The target is a response regulatory domain-containing protein.

Target sequence: MRKILAVDDDKDILEVLQFILEDSGYQVDTLSDGHQLFECLNNSLPDLILMDIMLNGLDGRDLCKNVKLNIKTHSIPVIMISASHTISDVLKQDCAPDDFLAKPFDINILLNKIQRQFAA

Starting nanobody, numbered sequentially along the chain: QVQLVESGGGSVQAGGSLRLSCAASGVTLSTAVIGWFRQAPGKQREFVAAIARYRGSTYYADSVKGRFTITRDNAKNTMYLQMDSLKPEDTAVYYCNAYYKSSSGRRTTYWGQGTQVTVSS

Predicted structure:
């Protein structure tokens, strides 16, 4: 069973994601406080991270960069989720995420993007 | 014993409307993430709409956004899906569900039996 970590400061979106992804056969952990990301990763490594860019007090792009620079976590796929429509700018940055999805997003499109990451 | 019972399905011409109902017993819908999924013949079940638990935020698939509305009536312990401007591609069996998290953190999803919606051109 593949494990997904969803990081977003909105508890409603986290619980909806947990529901939908668990229904799809994934094990899902949620994190509402991005400051705890690396403590969480030290305890358990997911197979994929969903990460919102706008985390209260943090920028998810910086967290993604740190995941990609860390020897223990750099191979974990990261899909960034943002209210921004600047997908190309995010994908061009150093230590870019593996994929990007603009808010508001179609949950079915998100599921397809996740499946593609696990198929690759 | 938890039961979710859908009603309100049927046949309608394209451009028409239907209202699906889902009555719950054995669980309180206001304490769950509630939603609707659908499955067309030969296709995988797909997400349609949900109401989240904390602020009651609503979520819709892009294919139904602006045409479908999910609501909840806490007094009747019933959820609804108002479907307007129906298209033949909306033809499917529609399932209501409730995603429930117990005090111990155990997560359970309850499903209805499904109700058929058929939209003819």
């Amino acid at each position: 069973m593949r494990k997904i970590l969803a990081v977003d400061d909105d508890k409603d979106i986290l619980e909806v994601l947990q529901f939908i992804l668990e229904d799809s056969g994934y094990q899902v952990d949620t994190l509402s406080d991005g400051h705890q990301l690396f403590e969480c990763l030290n305890n358990s490594l997911p197979d994929l991270i969903l990460m919102d860019i706008m985390l209260n007090g943090l920028d998810g792009r910086d967290l993604c960069k740190n995941v990609k620079l860390n020897i223990k976590t750099h191979s974990i796929p990261v899909i960034m989720i943002s209210a921004s429509h600047t997908i190309s700018d995010v994908l061009k940055q150093d230590c870019a995420p593996d994929d990007f999805l603009a808010k508001p997003f179609d949950i079915n499109i998100l599921l397809n993007k996740i499946q593609r990451q696990f198929a690759a | 014993q938890v039961q979710l019972v859908e009603s309100g399905g049927g046949s309608v011409q394209a451009g028409g409307s239907l209202r699906l109902s889902c009555a719950a017993s054995g669980v309180t819908l206001s304490t769950a993430v509630i939603g609707w999924f659908r499955q067309a013949p030969g296709k995988q079940r797909e997400f349609v709409a949900a109401i989240a638990r904390y602020r009651g935020s609503t979520y819709y698939a892009d294919s139904v956004k602006g045409r479908f509305t999910i609501t909840r009536d806490n007094a009747k312990n019933t959820m609804y899906l108002q479907m307007d401007s129906l298209k033949p591609e909306d033809t499917a069996v529609y399932y209501c569900n409730a995603y429930y998290k117990s005090s111990s953190g155990r997560r359970t999803t309850y499903w209805g039996q499904g109700t058929q919606v058929t939209v003819s051109s």

All structures and binding changes described here were predicted by computation, not observed in experiments.

## Mutant 1: Arg53Lys

Arg53, in the binder's CDR2, lay against target Glu15 and formed a salt bridge with it. Replacing it with lysine left predicted binding essentially unchanged, and the starting design was retained. Lys53 only grazed target Asp12 and Glu15, suggesting that the salt bridge had contributed little.

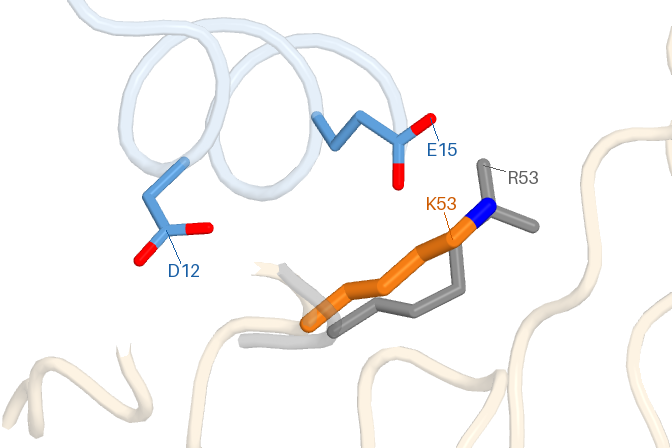
Arg53Lys near target Asp12 and Glu15, with the old side chain in gray, the new one in orange and target residues in blue. The close-ups each come from a single predicted structure, whose polar contacts are dashed; the text goes by what most predictions agree on, which may be fewer bonds.

## Mutant 2: Tyr54Pro and Tyr99Val

The binder's Tyr54, in CDR2, touched target Lys11 and Asp12 and made a backbone hydrogen bond with Asp12. Tyr99, in CDR3, contacted target Glu15 and Phe19 and hydrogen-bonded to Glu22. The pair brought a large predicted loss and was dropped. No reliable bound structure emerged. Proline lacks a backbone NH and restricts loop shape, while valine has far less reach than tyrosine, so either could have been responsible.

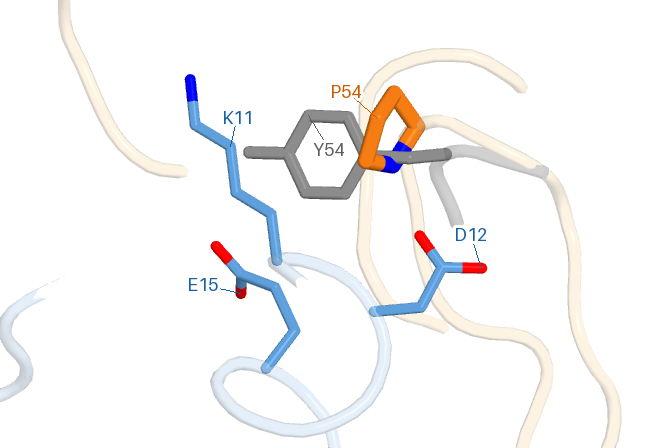
Tyr54Pro with target Lys11, Asp12 and Glu15.

## Mutant 3: Arg55Glu and Arg107Leu

Both binder arginines formed salt bridges: Arg55 in CDR2 with target Asp10, and Arg107 in CDR3 with Glu22. Arg55 also met target Asp12 through packing and a backbone hydrogen bond, and Arg107 touched Gln18. The predicted loss was large, and neither substitution was kept. The complex could not be modelled with confidence, but removing two positive charges and adding a negative one probably suited this acidic surface poorly.

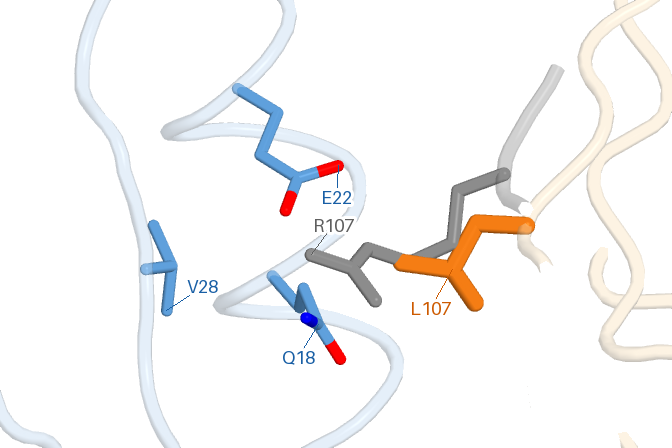
Arg107Leu with target Gln18, Glu22 and Val28.

## Mutant 4: Arg53His and Arg107Lys

These substitutions replaced the binder arginines paired with target Glu15 and Glu22, respectively. Predicted binding stayed about level, so the starting design remained. His53 touched Glu15 and hydrogen-bonded to it, including through the backbone. Lys107 preserved the Glu22 salt bridge and bonded to the backbone of target Val28. Each replacement apparently offered an adequate polar partner for its glutamate.

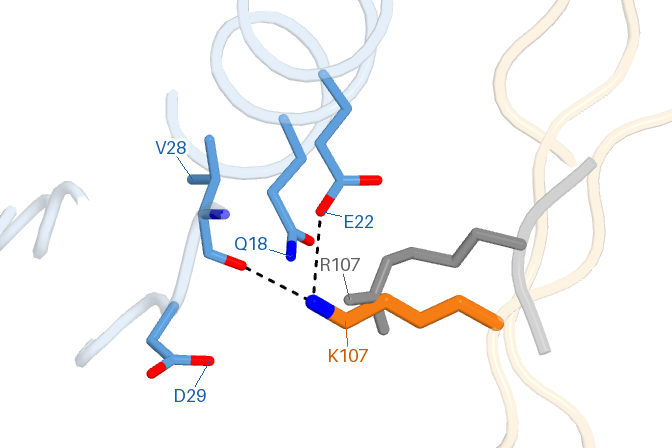
Arg107Lys with target Gln18, Glu22, Val28 and Asp29.

## Mutant 5: Thr31Glu and Arg53Ser

Thr31, in the binder's CDR1, had no lasting target contact, whereas Arg53 paired with target Glu15. There was neither a clear predicted gain nor a loss, and the mutant was set aside. Glu31 also stayed out of contact. Ser53 hydrogen-bonded to Glu15 through both side chain and backbone, again suggesting that this position did not need a positive charge.

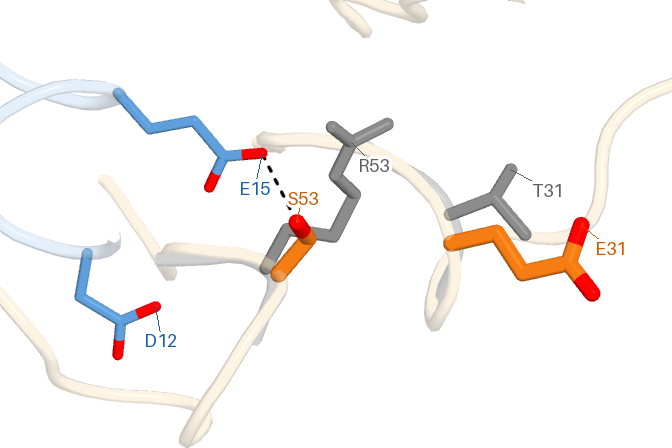
Arg53Ser and Thr31Glu, shown with target Asp12 and Glu15.

## Mutant 6: Gly56Leu and Tyr59Val

In the binder's CDR2, Gly56 brushed target Asp12, and Tyr59 rested on Ile13 and Val16 of the target helix. A predicted loss followed, leaving the starting design in place. Leu56 still hardly reached Asp12. Val59 touched target Val16 and Ile107 but not Ile13, and binder Ser57 lost its hydrogen bond to Asp12. Poorer hydrophobic coverage or a disturbed loop could explain the result.

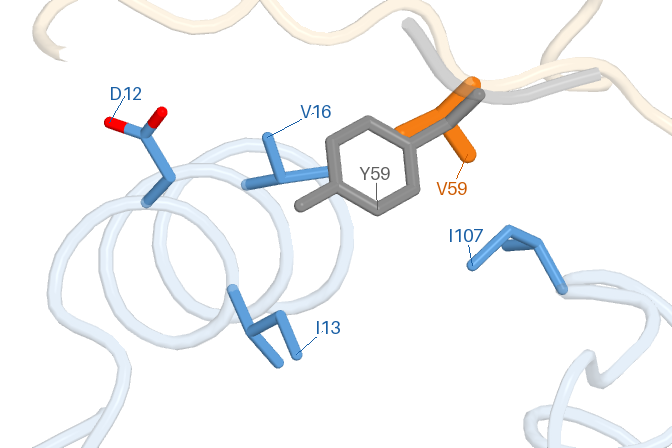
Tyr59Val with target Asp12, Ile13, Val16 and Ile107.

## Mutant 7: Tyr59Phe

This substitution removed only the hydroxyl from the binder ring lying on target Ile13 and Val16. It produced a predicted gain, and the mutant became the best design so far. Phe59 kept both contacts, so no new partner explained the change. A likely reason is that burying a hydroxyl beside hydrophobic side chains costs energy, a penalty phenylalanine avoids.

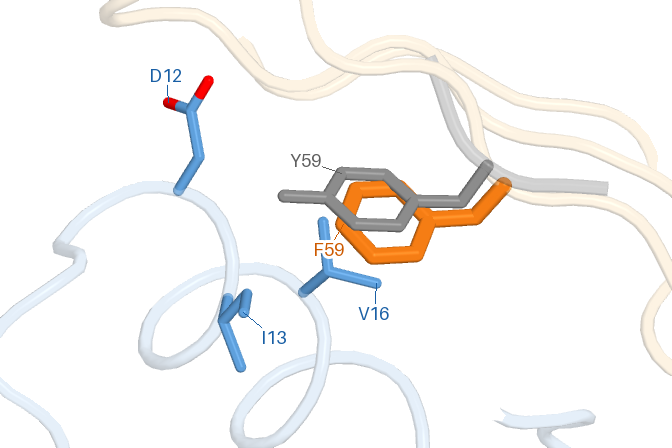
Tyr59Phe with target Asp12, Ile13 and Val16.

## Mutant 8: Gly56Glu and Arg107Leu

In the Phe59 design, binder Gly56 made a backbone hydrogen bond with target Asp12, while Arg107 touched Gln18 and formed its salt bridge with Glu22. Changing both gave a predicted loss, and they were discarded. Glu56 made only a marginal contact with Asp12, and Leu107 retained Gln18 alone. The missing bonds, along with a new acid near an aspartate, probably outweighed added contacts between binder Val33 and Ala50 and target Phe19.

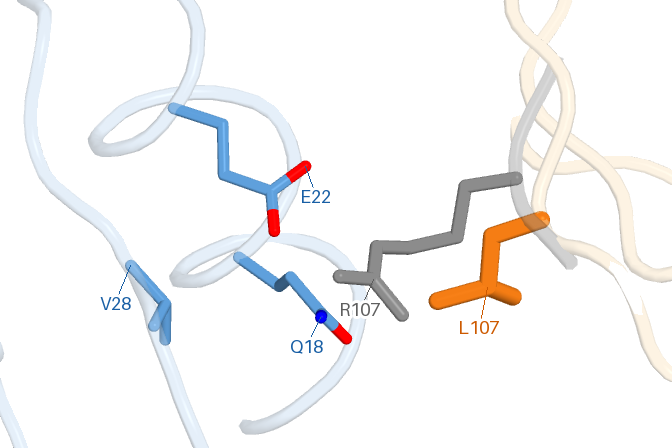
Arg107Leu beside target Gln18, Glu22 and Val28.

## Mutant 9: Ala52Tyr and Arg53Trp

The binder's Ala52 sat against target Asp12, and its neighbor Arg53 paired with Glu15. The outcome was a large predicted loss, so the Phe59 design stood. No trustworthy binding arrangement was found. Two bulky rings may have crowded CDR2 away from the target, although their separate effects could not be distinguished.

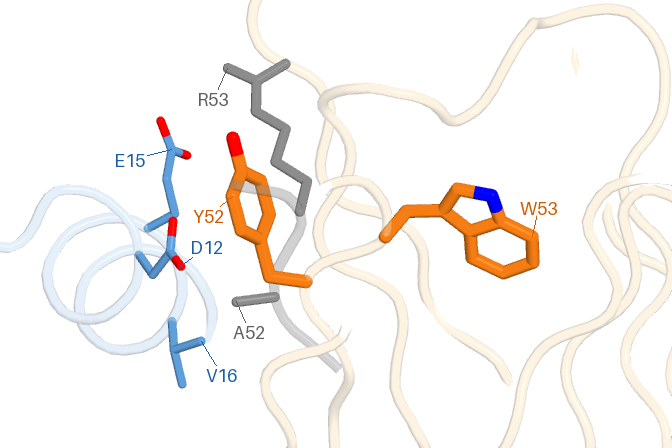
Ala52Tyr and Arg53Trp with target Asp12, Glu15 and Val16.

## Mutant 10: Arg53Ser and Tyr99Phe

Binder Arg53 held its salt bridge to target Glu15, while Tyr99 touched Glu15 and Phe19 and hydrogen-bonded to Glu22. Together the substitutions yielded a predicted gain, and both joined Phe59 in the best design so far. Ser53 hydrogen-bonded to Glu15, and Phe99 lay against target Gln18 and Phe19. Binder Val33, Phe47 and Ala50 also gained contact with Phe19. Closer packing around that ring may have helped. Ser53 had been part of a neutral pair earlier, which hinted at a role for Phe99 without isolating it.

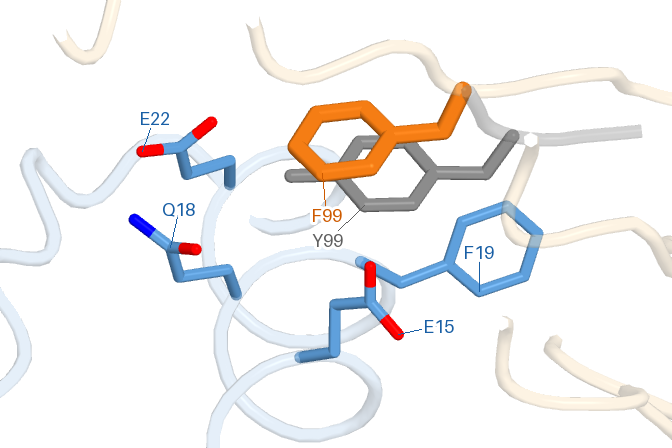
Tyr99Phe with target Glu15, Gln18, Phe19 and Glu22.

## Mutant 11: Phe59Trp and Arg107Leu

The binder's Phe59 now covered target Asp12, Ile13 and Val16. Arg107 formed the Glu22 salt bridge and a hydrogen bond to the backbone of target Val28. This mutant showed a predicted loss and was not carried forward. Trp59 kept Ile13 and Val16 and reached target Phe105 but left Asp12, while Leu107 scarcely met Gln18 or Glu22. Leucine's inability to make polar bonds was a plausible cause, though the larger ring may also have fitted less well.

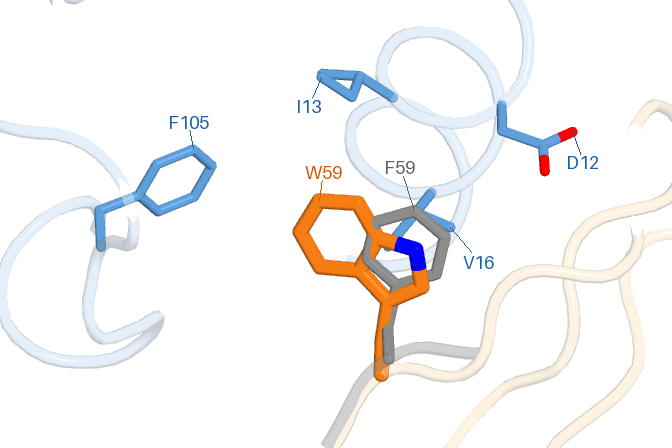
Phe59Trp with target Asp12, Ile13, Val16 and Phe105.

## Mutant 12: Arg55Asn

In the best design so far, binder Arg55 formed salt bridges with both Asp10 and Asp12 of the target, besides packing and a backbone hydrogen bond with Asp12. This single substitution caused a large predicted loss and was rejected. Asn55 kept only the backbone bond, and binder Arg107 lost its bond to target Val28. The shorter, neutral amide probably could not replace a long cation serving two acids.

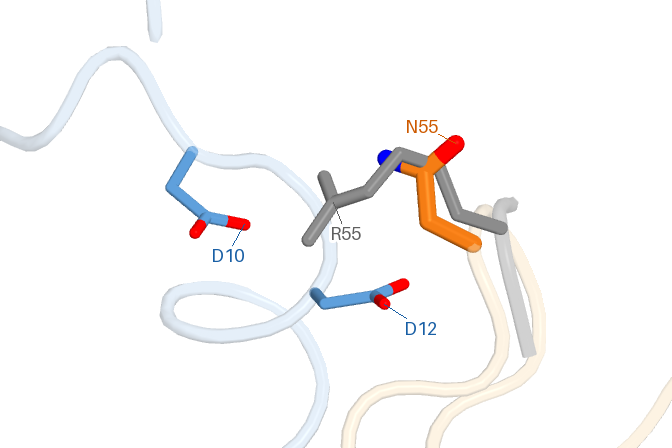
Arg55Asn with target Asp10 and Asp12.

## Mutant 13: Ile34Asn and Ala50Asp

Ile34, in the binder's CDR1, just skimmed target Phe19, and Ala50, in CDR2, sat against that ring. Changing the pair led to a predicted loss, and neither substitution was retained. Asn34 had no steady contact. Asp50 still touched Phe19, but binder Val33 and Phe47 no longer did. A charge probably fitted poorly in this hydrophobic cluster, and replacing Ile34 may also have unsettled the nanobody's core.

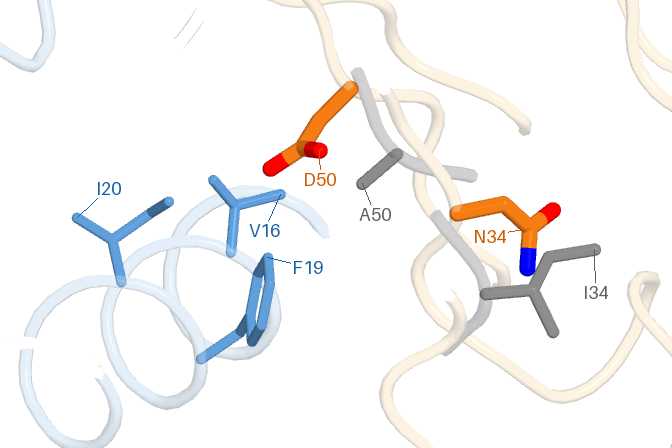
Ala50Asp and Ile34Asn with target Val16, Phe19 and Ile20.

## Mutant 14: Phe59Ser and Arg107Tyr

Binder Phe59 lay across target Asp12, Ile13 and Val16, and Arg107 bonded to Glu22 and the Val28 backbone. A large predicted loss resulted, and the best design so far was unchanged. Ser59 made only a faint contact with Val16, while Tyr107 touched target Gln18 alone. Giving up hydrophobic coverage and a salt bridge together likely explained the size of the effect.

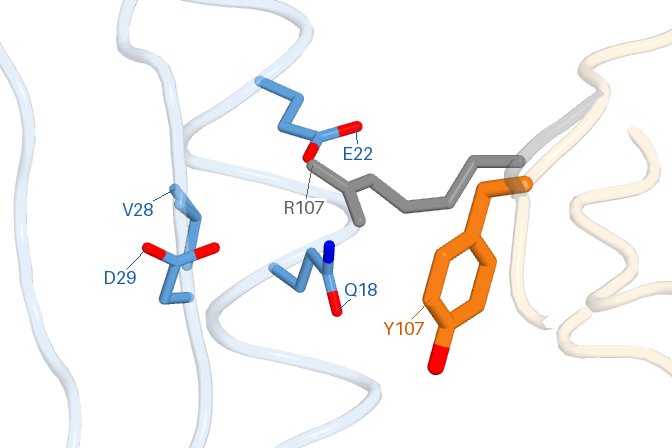
Arg107Tyr with target Gln18, Glu22, Val28 and Asp29.

## Mutant 15: Tyr54Asn and Phe59Leu

The binder's Tyr54 contacted target Lys11 and Glu15 and made a backbone hydrogen bond with Asp12, while Phe59 covered Asp12, Ile13 and Val16. The mutant was dropped after a large predicted loss. Asn54 only brushed Asp12 and Glu15, Leu59 reached just Val16, and binder Arg55 lost its Asp12 salt bridge. Removing both rings seemed to loosen CDR2's hold on the start of the target helix.

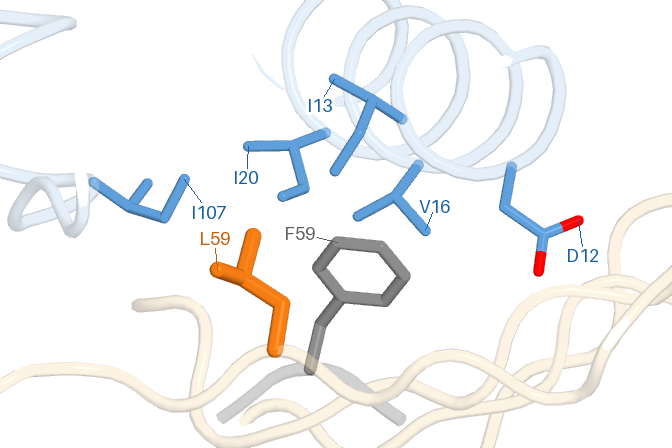
Phe59Leu with target Asp12, Ile13, Val16, Ile20 and Ile107.

## Mutant 16: Val33Ile and Phe99Met

Val33, in the binder's CDR1, touched target Glu15 and Phe19, and Phe99, in CDR3, touched Gln18 and Phe19. With a predicted gain, this pair was carried into the best design so far. Ile33 added a contact with target Val16, and Met99 kept both of phenylalanine's partners. Binder Arg55 lost its Asp12 salt bridge, and binder Lys101 its hydrogen bond to Gln18. Isoleucine's extra carbon and methionine's flexibility may have improved the fit enough to compensate, but neither was tested alone.

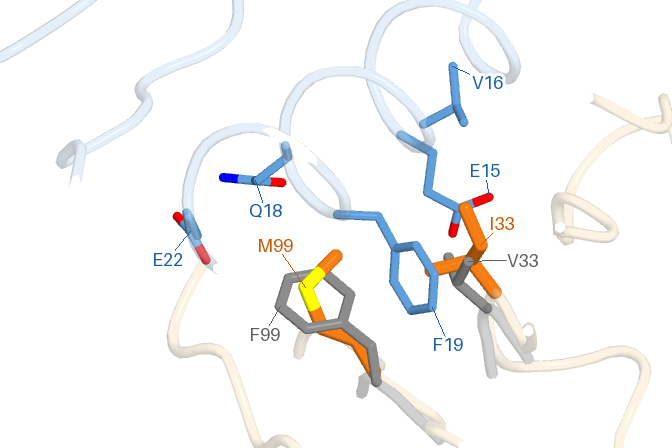
Phe99Met and Val33Ile with target Glu15, Val16, Gln18, Phe19 and Glu22.

## Mutant 17: Tyr54Gly and Ser57Val

Binder Tyr54 lay against target Lys11 and Glu15, with a backbone hydrogen bond to Asp12. Ser57, also in CDR2, touched Asp12 and bonded to it through side chain and backbone. The substitutions produced a large predicted loss and were not kept. Gly54 had no stable contact, and Val57 touched Asp12 without bonding. Binder Arg55 and Gly56 lost their backbone bonds to Asp12 too, although Arg55 regained its salt bridge there. The collapse of this hydrogen-bond network was the likely cause.

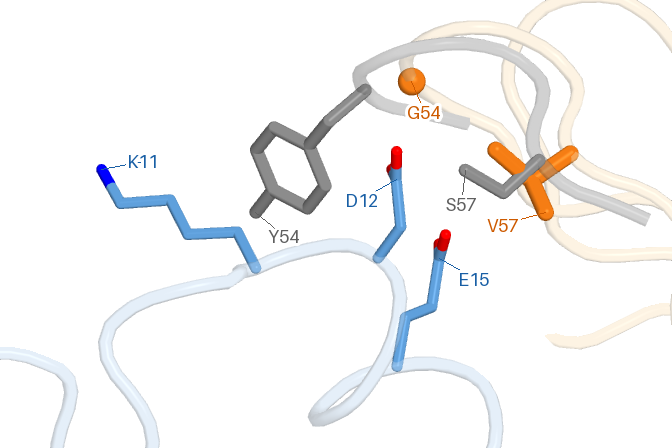
Tyr54Gly and Ser57Val with target Lys11, Asp12 and Glu15.

## What the predictions favor

The best design overall was mutant 16, which carried Val33Ile, Arg53Ser, Tyr59Phe and Tyr99Met relative to the start. It showed a large predicted gain over the starting nanobody, and its interface was modelled with confidence.

Final sequence: QVQLVESGGGSVQAGGSLRLSCAASGVTLSTAIIGWFRQAPGKQREFVAAIASYRGSTFYADSVKGRFTITRDNAKNTMYLQMDSLKPEDTAVYYCNAMYKSSSGRRTTYWGQGTQVTVSS

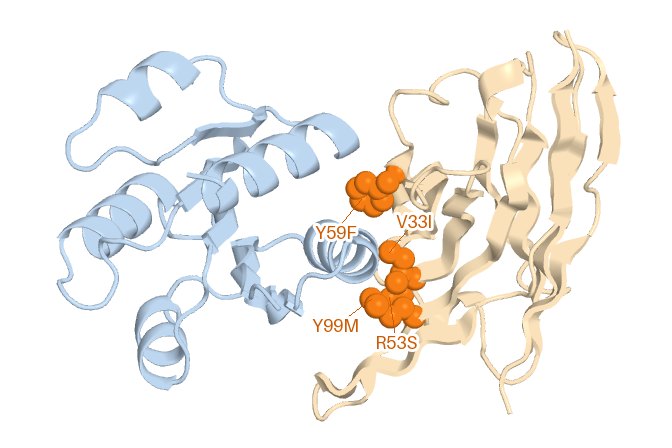
The final complex, with the target in pale blue, the binder in pale orange and side chains that differ from the start as orange spheres.

The predictions favored hydrophobic side chains along the target helix bearing Ile13, Val16, Phe19 and Ile20. Phenylalanine was preferred at binder position 59, the only gain traced to a single substitution. Binder Ile33, Phe37, Phe47, Ala50, Asn97 and Met99 surrounded target Phe19, and both pairs that put a nonpolar residue of similar reach at 99 brought predicted gains.

The target's acids called for polar partners. Binder Arg55 paired with Asp10, while the backbone of residues 54 to 57 and the Ser57 hydroxyl held Asp12, with the Tyr54 ring alongside. Arginine or lysine at binder position 107 suited target Glu22, and framework Arg45, never varied, paired with Asp23. Binder position 53 was more permissive, and serine's hydrogen bonds to target Glu15 sufficed.

The clearest change to avoid was removing binder Arg55. On evidence from paired substitutions, the predictions also disfavored losing the positive charge at binder position 107, shrinking the rings at 54 or 59, replacing Gly56 or Ser57, crowding 52 and 53 with large aromatics, and placing an acid against target Phe19.